Designing a minibinder against a Collinsella toxin

A tryptophan on one strand of this Collinsella toxin lies against a patch of alanines on the second helix of a 94-residue minibinder.

The target, possibly one domain of the toxin: MDVEIHPNAKKHLTEKQVLGAWFAVTECIRRESEDEPPRWLAIGWLPDGQSVELVAVELIRGWLIIHALSPVQKKFWQEIERARQRGR

The starting binder: ALLVRVTTPSGERELFLPMHLMMRDENGELRYFPLPPGFYQPIEEAYNPAAVEAARESYRSYSPEERRRIVRFVRENLRADFGPDAEIEILNDQ

Computed backbone of the complex, before any changes:
């Protein structure tokens, strides 16, 4: 399984931090939008307990991470929570 | 992420499964990405209380049917790594 990281996802976090957070994802949902390709929103975690918001695009053999930011912003949390409520 | 206890004849381990992604596709079906062999961390070595609590909270959000599907899939994948006699217990709801 391949995970590629877009340069924009490495502006403030190292590649190791982004990969670490992606492999510690506890929430992942498909964004409700008409974007092509579809965006997937995820919450991951750094070893020190800091949260990371992640946006990824599914590739044929893996993922391209196009956004990563720590800590998770309030609007990102709210979007995740709304999507969870709609799935119930 | 899942918190699991794996029991084999050689012993018992409590693991954090950091590559476990649970996503809904366009048909509402859950997808897993299986863990690569050796990508298990003892919970105390992966020590991140926020991630552990987030894993428990996420698991609470699933329906009973969804939980049964998750457990079945995880058991099948972990037995491939630890052997067919491995006993797998999900710890997220404890």
């Amino acid at each position: 399984m391949d995970v590629e990281i877009h340069p924009n996802a490495k502006k403030h976090l190292t590649e190791k931090q982004v990969l670490g957070a992606w492999f510690a994802v506890t929430e992942c949902i498909r964004r409700e939008s008409e974007d092509e390709p579809p965006r997937w929103l995820a919450i991951g975690w750094l070893p020190d307990g800091q949260s990371v918001e992640l946006v990824a695009v599914e590739l044929i053999r893996g993922w391209l991470i196009i956004h990563a930011l720590s800590p998770v912003q309030k609007k990102f949390w709210q979007e995740i929570e709304r999507a969870r409520q709609r799935g119930r | 992420a899942l918190l699991v206890r794996v029991t084999t004849p050689s012993g018992e381990r409590e693991l954090f499964l950091p590559m476990h992604l649970m996503m809904r596709d366009e048909n509402g079906e859950l997808r897993y990405f299986p863990l690569p062999p050796g990508f298990y961390q003892p919970i105390e070595e992966a020590y991140n209380p926020a991630a552990v609590e987030a894993a428990r909270e996420s698991y609470r959000s699933y329906s009973p049917e969804e939980r049964r599907r998750i457990v079945r899939f995880v058991r099948e994948n972990l037995r491939a790594d630890f052997g067919p006699d491995a006993e797998i217990e999900i710890l997220n709801d404890q």

That tryptophan is target Trp45, and the site also offers aromatic Phe23, Trp40 and Trp63 and charged Glu27, Arg30, Glu58 and Arg84. Each round edits the running best, initially the starting binder. All structures and outcomes here are computed predictions, untested by experiment.

Round 1. Q: Binder Met19, in a loop, has no lasting contact with the target. Where does M19Q belong: stronger binder, weaker binder, or no change? A: A far stronger binder, as modelled, and the new running best. Gln19 forms a backbone-to-backbone hydrogen bond with target Val25 and lies along Val25 through Cys28, probably anchoring the loop to that stretch.

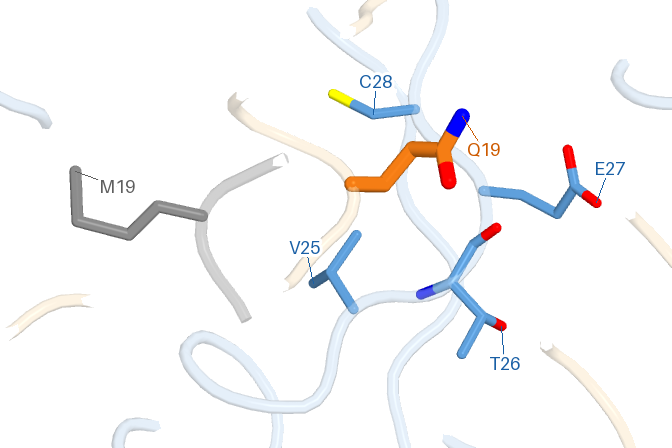
M19Q, with the old binder laid onto the new pose, shows the old side chain in gray, the new in orange and target Val25 through Cys28 in blue. Each close-up shows one of several predicted models, with close polar atoms joined by dashes; the text follows the consensus of the predictions, so the two can differ.

Round 2. Q: Binder Arg24, on strand 3, pairs its backbone with target Cys28 and Arg30 and touches Ile29 and Arg84. What's R24K likely to do to binding? A: Likely nothing, by prediction, so the running best stays. Lys24 only grazes target Trp40 and Gly87. Contacts with target Met1 and Arg86 also go, but gains at Glu58 and Trp63 may compensate.

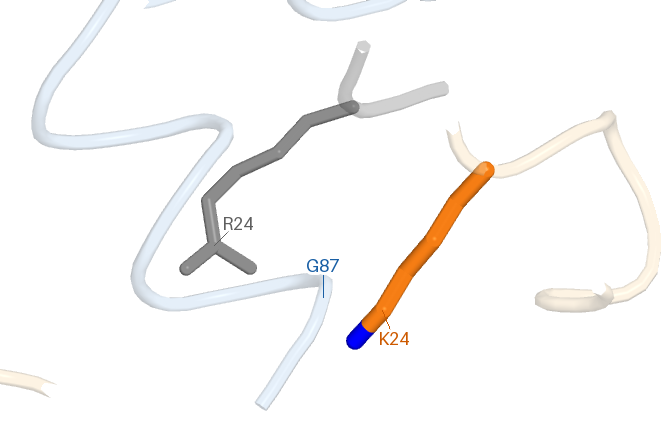
R24K near target Gly87, with the old binder laid onto the new pose.

Round 3. Q: Binder loop residue His20 touches target Trp22 and Val25, while binder Phe39, in helix 1, touches target Met1 and Phe23. Is H20L with F39V an upgrade? A: No, a predicted downgrade. Leu20 meets target Trp22 and Phe23, Val39 keeps only Phe23, and binder Gln19 leaves target Cys28. Either edit could be loosening the fit.

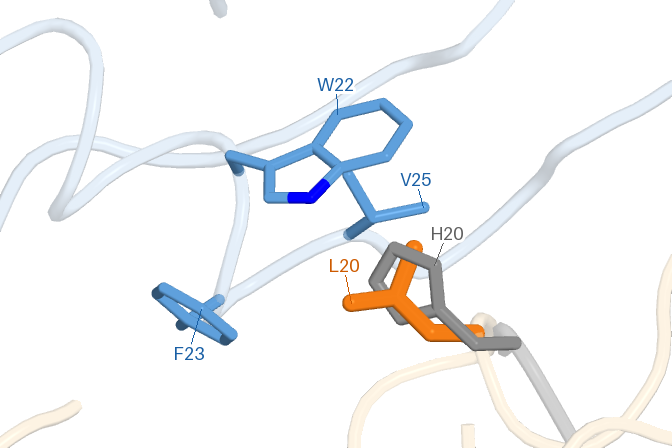
H20L beside target Trp22, Phe23 and Val25.

Round 4. Q: Binder Phe16, on strand 2, rests against target Ala24 and Thr26, and binder loop residue Asn48 hydrogen-bonds to the backbone of target Leu46. Is F16M with N48D favourable or unfavourable for binding? A: Strongly unfavourable in the prediction. No reliable bound arrangement emerges. Losing the aromatic ring or the amide's hydrogen-bond donor could be responsible.

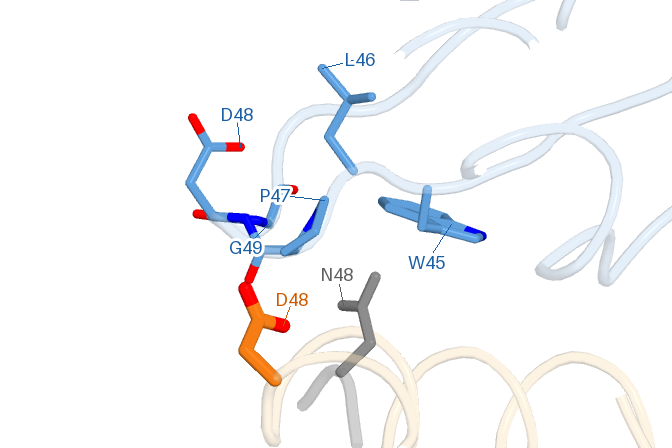
N48D, laid onto the earlier pose, near target Trp45 through Gly49.

Round 5. Q: Binder Phe16 covers target Ala24 and Thr26, and binder Ala51, in helix 2, meets target Trp45. Does F16D with A51T make a stronger binder, a weaker binder, or no change? A: A much weaker binder is predicted, with its placement uncertain. Aspartate may be costly to bury, or branched threonine may crowd the tryptophan.

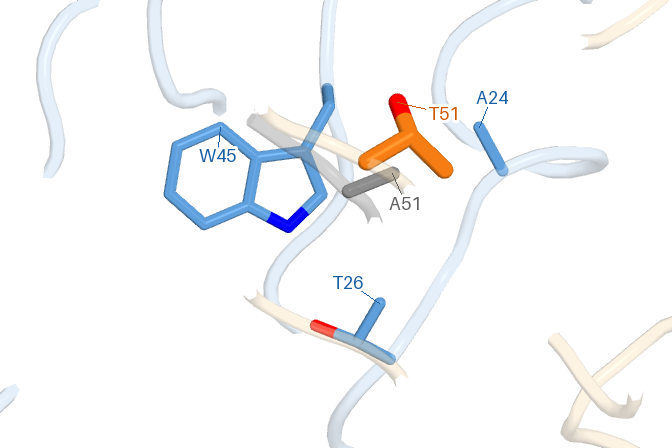
A51T beside target Ala24, Thr26 and Trp45.

Round 6. Q: Ala1, at the binder's tip, touches target Thr26, and binder Gln19 follows target Val25 through Cys28. What's A1G with Q19L likely to do to binding? A: Likely diminish it sharply, as modelled. The binder finds no convincing position. Leucine may suit that stretch less than a polar amide does, though neither edit is isolated.

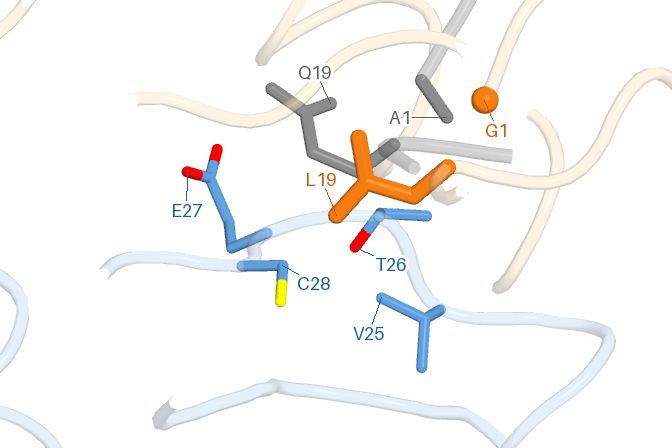
Q19L and A1G along target Val25 through Cys28.

Round 7. Q: Binder Pro18, on strand 2, brushes target Phe23 and Val25. Binder Gln19 and Asn48 bond to target Val25 and Leu46 respectively, and binder Ala50, in helix 2, touches target Trp45. Is P18F, Q19S, N48Y plus A50Y an upgrade? A: No, a large predicted downgrade. No dependable complex results, perhaps because the added rings overfill the interface.

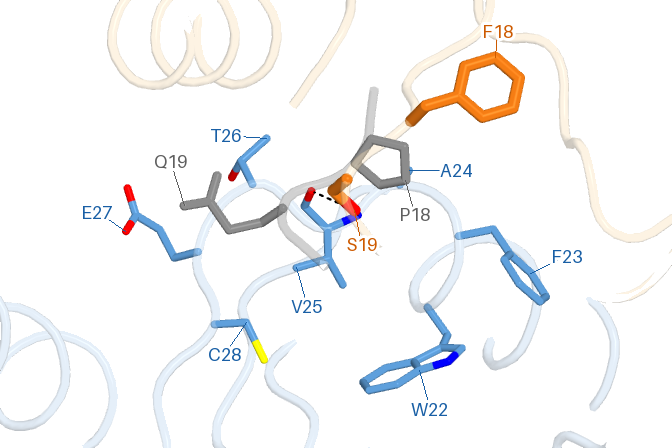
Q19S and P18F along target Trp22 through Cys28.

Round 8. Q: Binder Ala1 sits against target Thr26. Is A1S alone favourable or unfavourable for binding? A: Predicted to be highly unfavourable, leaving the docking unresolved. The added hydroxyl may fit poorly, but the contacts do not explain so large an effect.

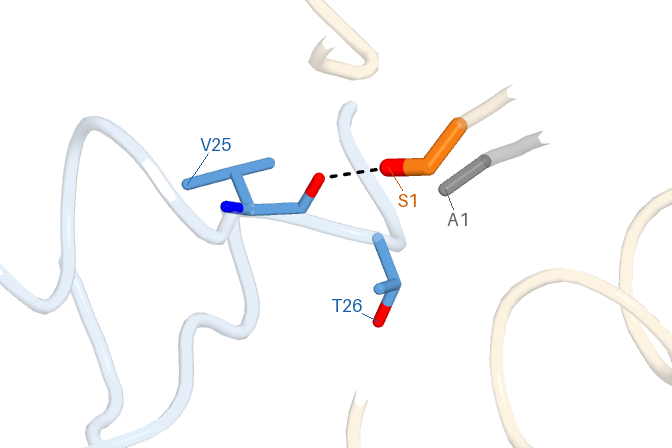
A1S beside target Val25 and Thr26.

Round 9. Q: Binder Ala54, in helix 2, nestles against target Thr26 and Trp45. Which bin takes A54G: stronger binder, weaker binder, or no change? A: Weaker binder, by prediction. Gly54 only skims Thr26 and loses Trp45. The alanine methyl probably fills a useful space, and glycine may also loosen the helix.

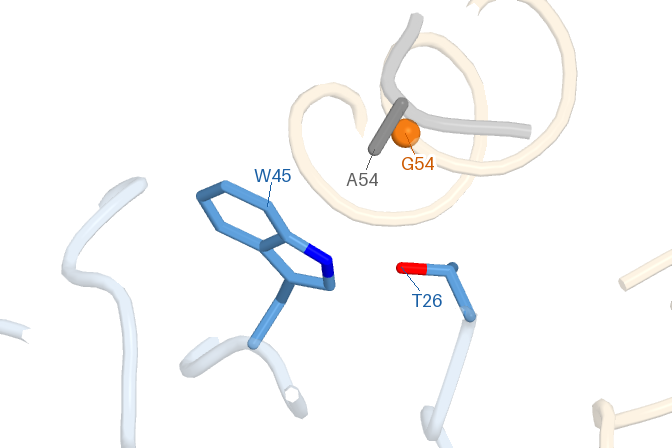
A54G beside target Thr26 and Trp45.

Round 10. Q: Binder Phe16 lies over target Ala24 and Thr26, and binder Asn48 bonds to target Leu46. What's F16R with N48D likely to do to binding? A: It is expected to diminish it greatly, and no trustworthy pose appears. N48D is shared with round 4, but both rounds also remove the phenyl ring, so the cause stays open.

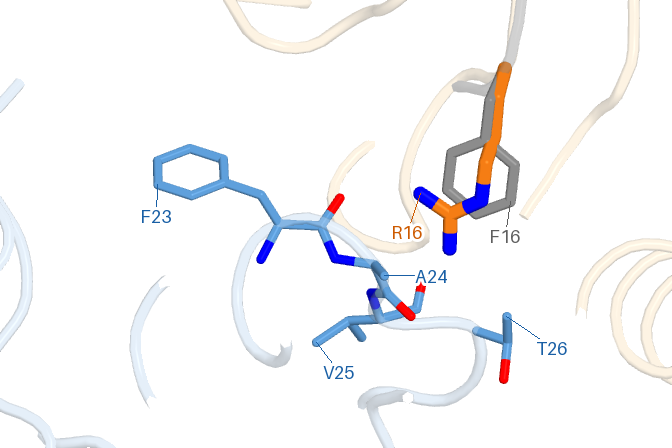
F16R, laid onto the earlier pose, near target Phe23 through Thr26.

Round 11. Q: Binder His20 leans on target Trp22 and Val25. Is H20S an upgrade? A: No, a steep computed downgrade, without a settled binding mode. Serine is probably too short to replace the packing of the histidine ring.

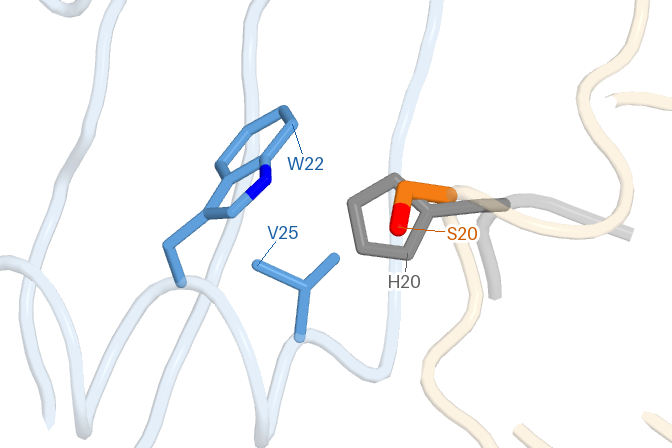
H20S beside target Trp22 and Val25.

Round 12. Q: Binder His20 contacts target Trp22 and Val25, and binder Ser58, in helix 2, hydrogen-bonds to target Glu27. Is H20R with S58G favourable or unfavourable? A: Very unfavourable, as modelled, and the binder cannot be placed reliably. Arginine may fit badly, while glycine removes a hydroxyl and tends to destabilise helices.

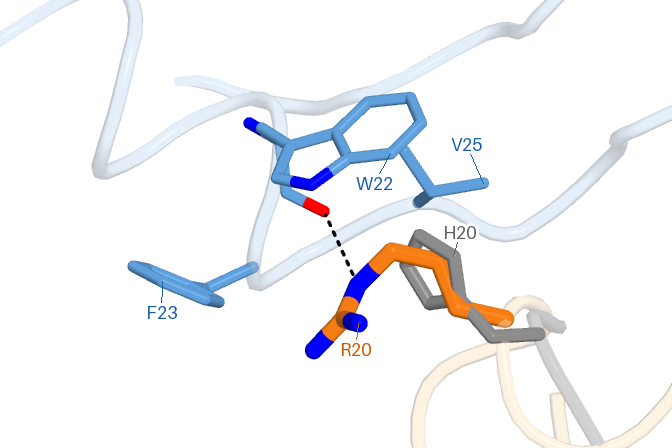
H20R near target Trp22, Phe23 and Val25.

Round 13. Q: Binder Phe16 touches target Ala24 and Thr26, and binder Arg24 pairs with target Cys28 and Arg30. Binder Glu29, on strand 4, grazes target Gly87, and binder loop residue Pro36 meets target Met1. Do F16I, R24F, E29H and P36M together give a stronger binder, a weaker binder, or no change? A: A far weaker predicted binder. With no clear pose, the contacts cannot single out a cause.

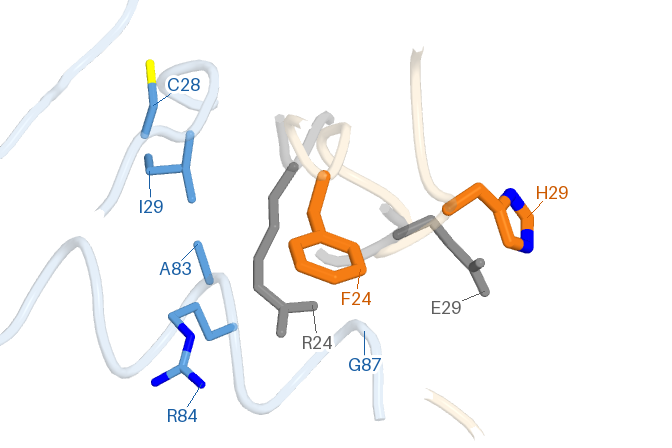
R24F and E29H near target Cys28, Ile29, Arg84 and Gly87.

Round 14. Q: Binder His20 rests on target Trp22 and Val25. What's H20R alone likely to do to binding? A: Likely diminish it severely, with no credible complex predicted. This edit is therefore enough to account for round 12. Alongside the serine and leucine variants, it suggests that this spot prefers a compact, flat ring.

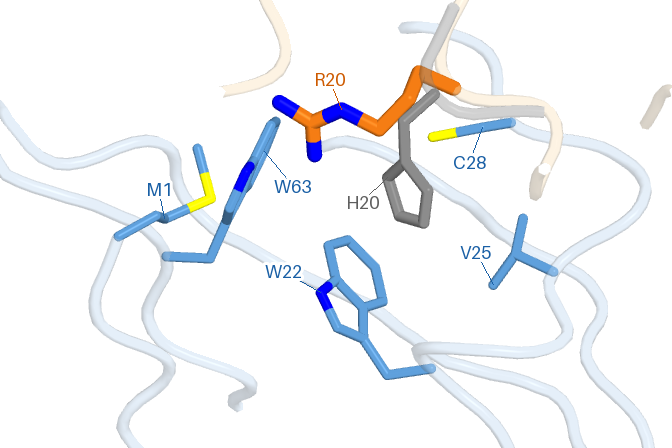
H20R among target Met1, Trp22, Val25, Cys28 and Trp63.

Round 15. Q: Binder loop residue Tyr47 makes no consistent target contact, and binder Ser61, in helix 2, hydrogen-bonds to target Arg84. Is Y47Q with S61R an upgrade? A: Yes, a large predicted upgrade, and both edits join the running best. Gln47 just brushes target Pro47. Arg61 forms salt bridges with target Glu27 and Glu81, and contacts Arg84 despite their like charges. Binder Ser58 and Tyr62 also engage that target arginine. This network plausibly drives the gain, though neither edit is tested alone.

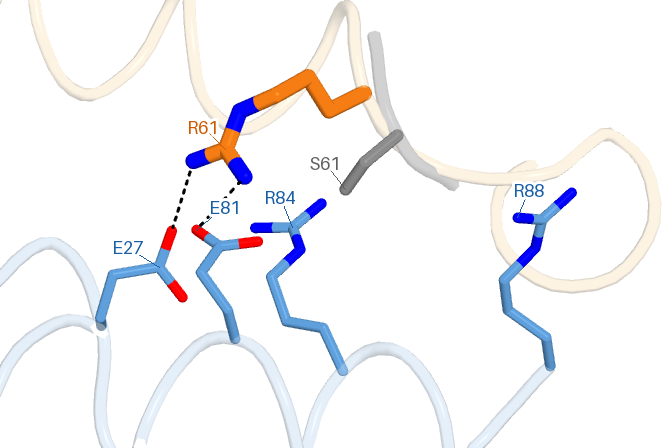
S61R among target Glu27, Glu81, Arg84 and Arg88.

Round 16. Q: Binder Arg24 pairs with target Cys28 and Arg30 and lies near the like charge of Arg84. Binder Asn48 now bonds to the backbone of target Trp45. Is R24I with N48I favourable or unfavourable? A: Strongly unfavourable by prediction, with no well-defined docking. Isoleucine's branched, nonpolar side chain may be a poor substitute at either polar position.

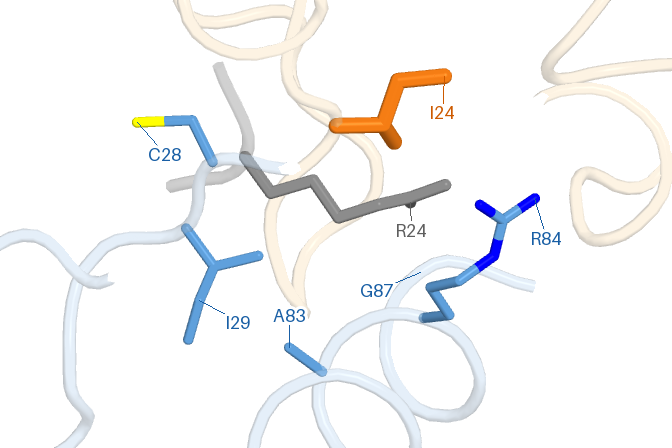
R24I, laid onto the earlier pose, near target Cys28, Ile29 and Arg84.

Round 17. Q: Binder Tyr62, in the loop after helix 2, lies against target Arg84. Where does Y62L fall: stronger binder, weaker binder, or no change? A: A much weaker binder, as computed. Leu62 loses touch with the target, binder Ser58 loses its bonds to Arg84, and binder Arg61 loses its bridge to target Glu81. The tyrosine ring may hold the target arginine in place for its neighbours.

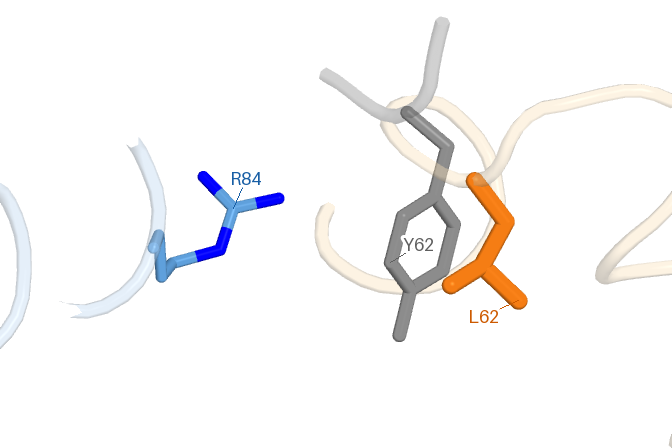
Y62L beside target Arg84.

Round 18. Q: Binder Ala1 touches target Thr26, and binder Phe39 touches target Met1 and Phe23. Binder Pro42 (helix 1) and Arg69 (helix 3) lack stable target contacts. What are A1G, F39D, P42L and R69Q likely to do to binding? A: Likely enhance it, by prediction, so all four enter the running best. Gly1 pairs its backbone with target Thr26, Asp39 and Leu42 touch target Phe23, and Gln69 stays clear. Binder His20 gains a hydrogen bond to target Trp22, while binder Arg24 trades its strand pairing for contact with target Arg88. The new backbone bond and leucine packing may help, but the credit belongs to the set.

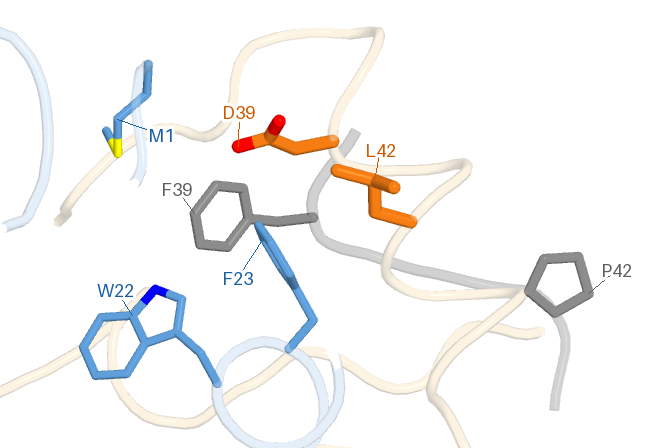
F39D and P42L near target Met1, Trp22 and Phe23.

Round 19. Q: Binder Pro18 touches target Phe23, and binder Gln19 follows target Val25 through Cys28. Binder Met23, on strand 3, meets target Cys28, Trp40 and Trp63, and binder Asn48 engages target Trp45 and Pro47. Is P18L, Q19A, M23I plus N48G an upgrade? A: No, a major predicted downgrade, with the complex left uncertain. Trimming the amides or reshaping the hydrophobic contacts could each contribute.

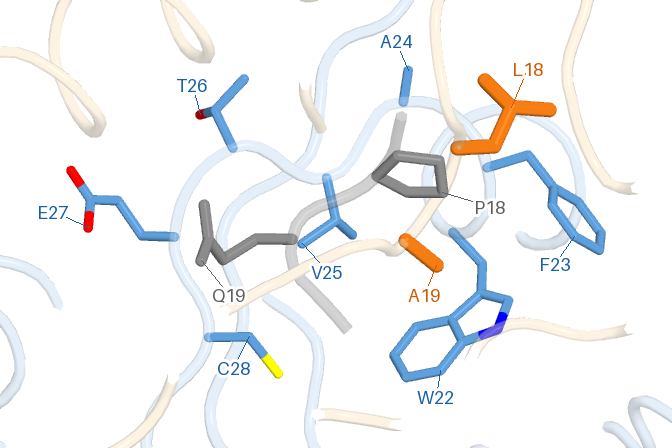
Q19A and P18L, laid onto the earlier pose, along target Trp22 through Cys28.

The overall best carries A1G, M19Q, F39D, P42L, Y47Q, S61R and R69Q. Its interface is confidently modelled, and it is predicted to bind far better than the start.

Its sequence: GLLVRVTTPSGERELFLPQHLMMRDENGELRYFPLPPGDYQLIEEAQNPAAVEAARESYRRYSPEERRQIVRFVRENLRADFGPDAEIEILNDQ

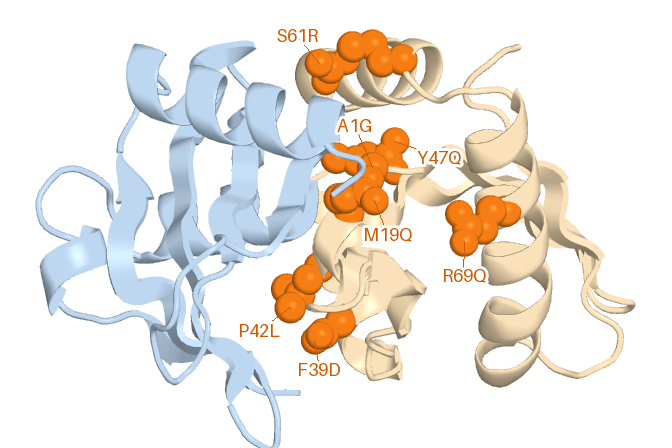
The final complex, with the target pale blue, the binder pale orange and side chains that differ from the start as orange spheres.

What does this target want from a binder? Single edits give the clearest answers. The predictions favour glutamine at binder position 19 along target Val25 through Cys28, histidine at 20 against target Trp22, alanine at 54 against target Thr26 and Trp45, and tyrosine at 62 against target Arg84.

On the less direct evidence of combined edits, they also favour binder Arg61 near target Glu27, binder Gly1 paired with target Thr26, and binder Leu42 on target Phe23. Keeping the binder's aromatic Phe16 and hydrogen-bonding Asn48 looks prudent, since every variant replacing them fares far worse, though always with other edits present.

The predictions argue against serine at binder position 1, serine or arginine at 20, glycine at 54 and leucine at 62. Even a single added hydroxyl or missing methyl can lower predicted binding on this surface.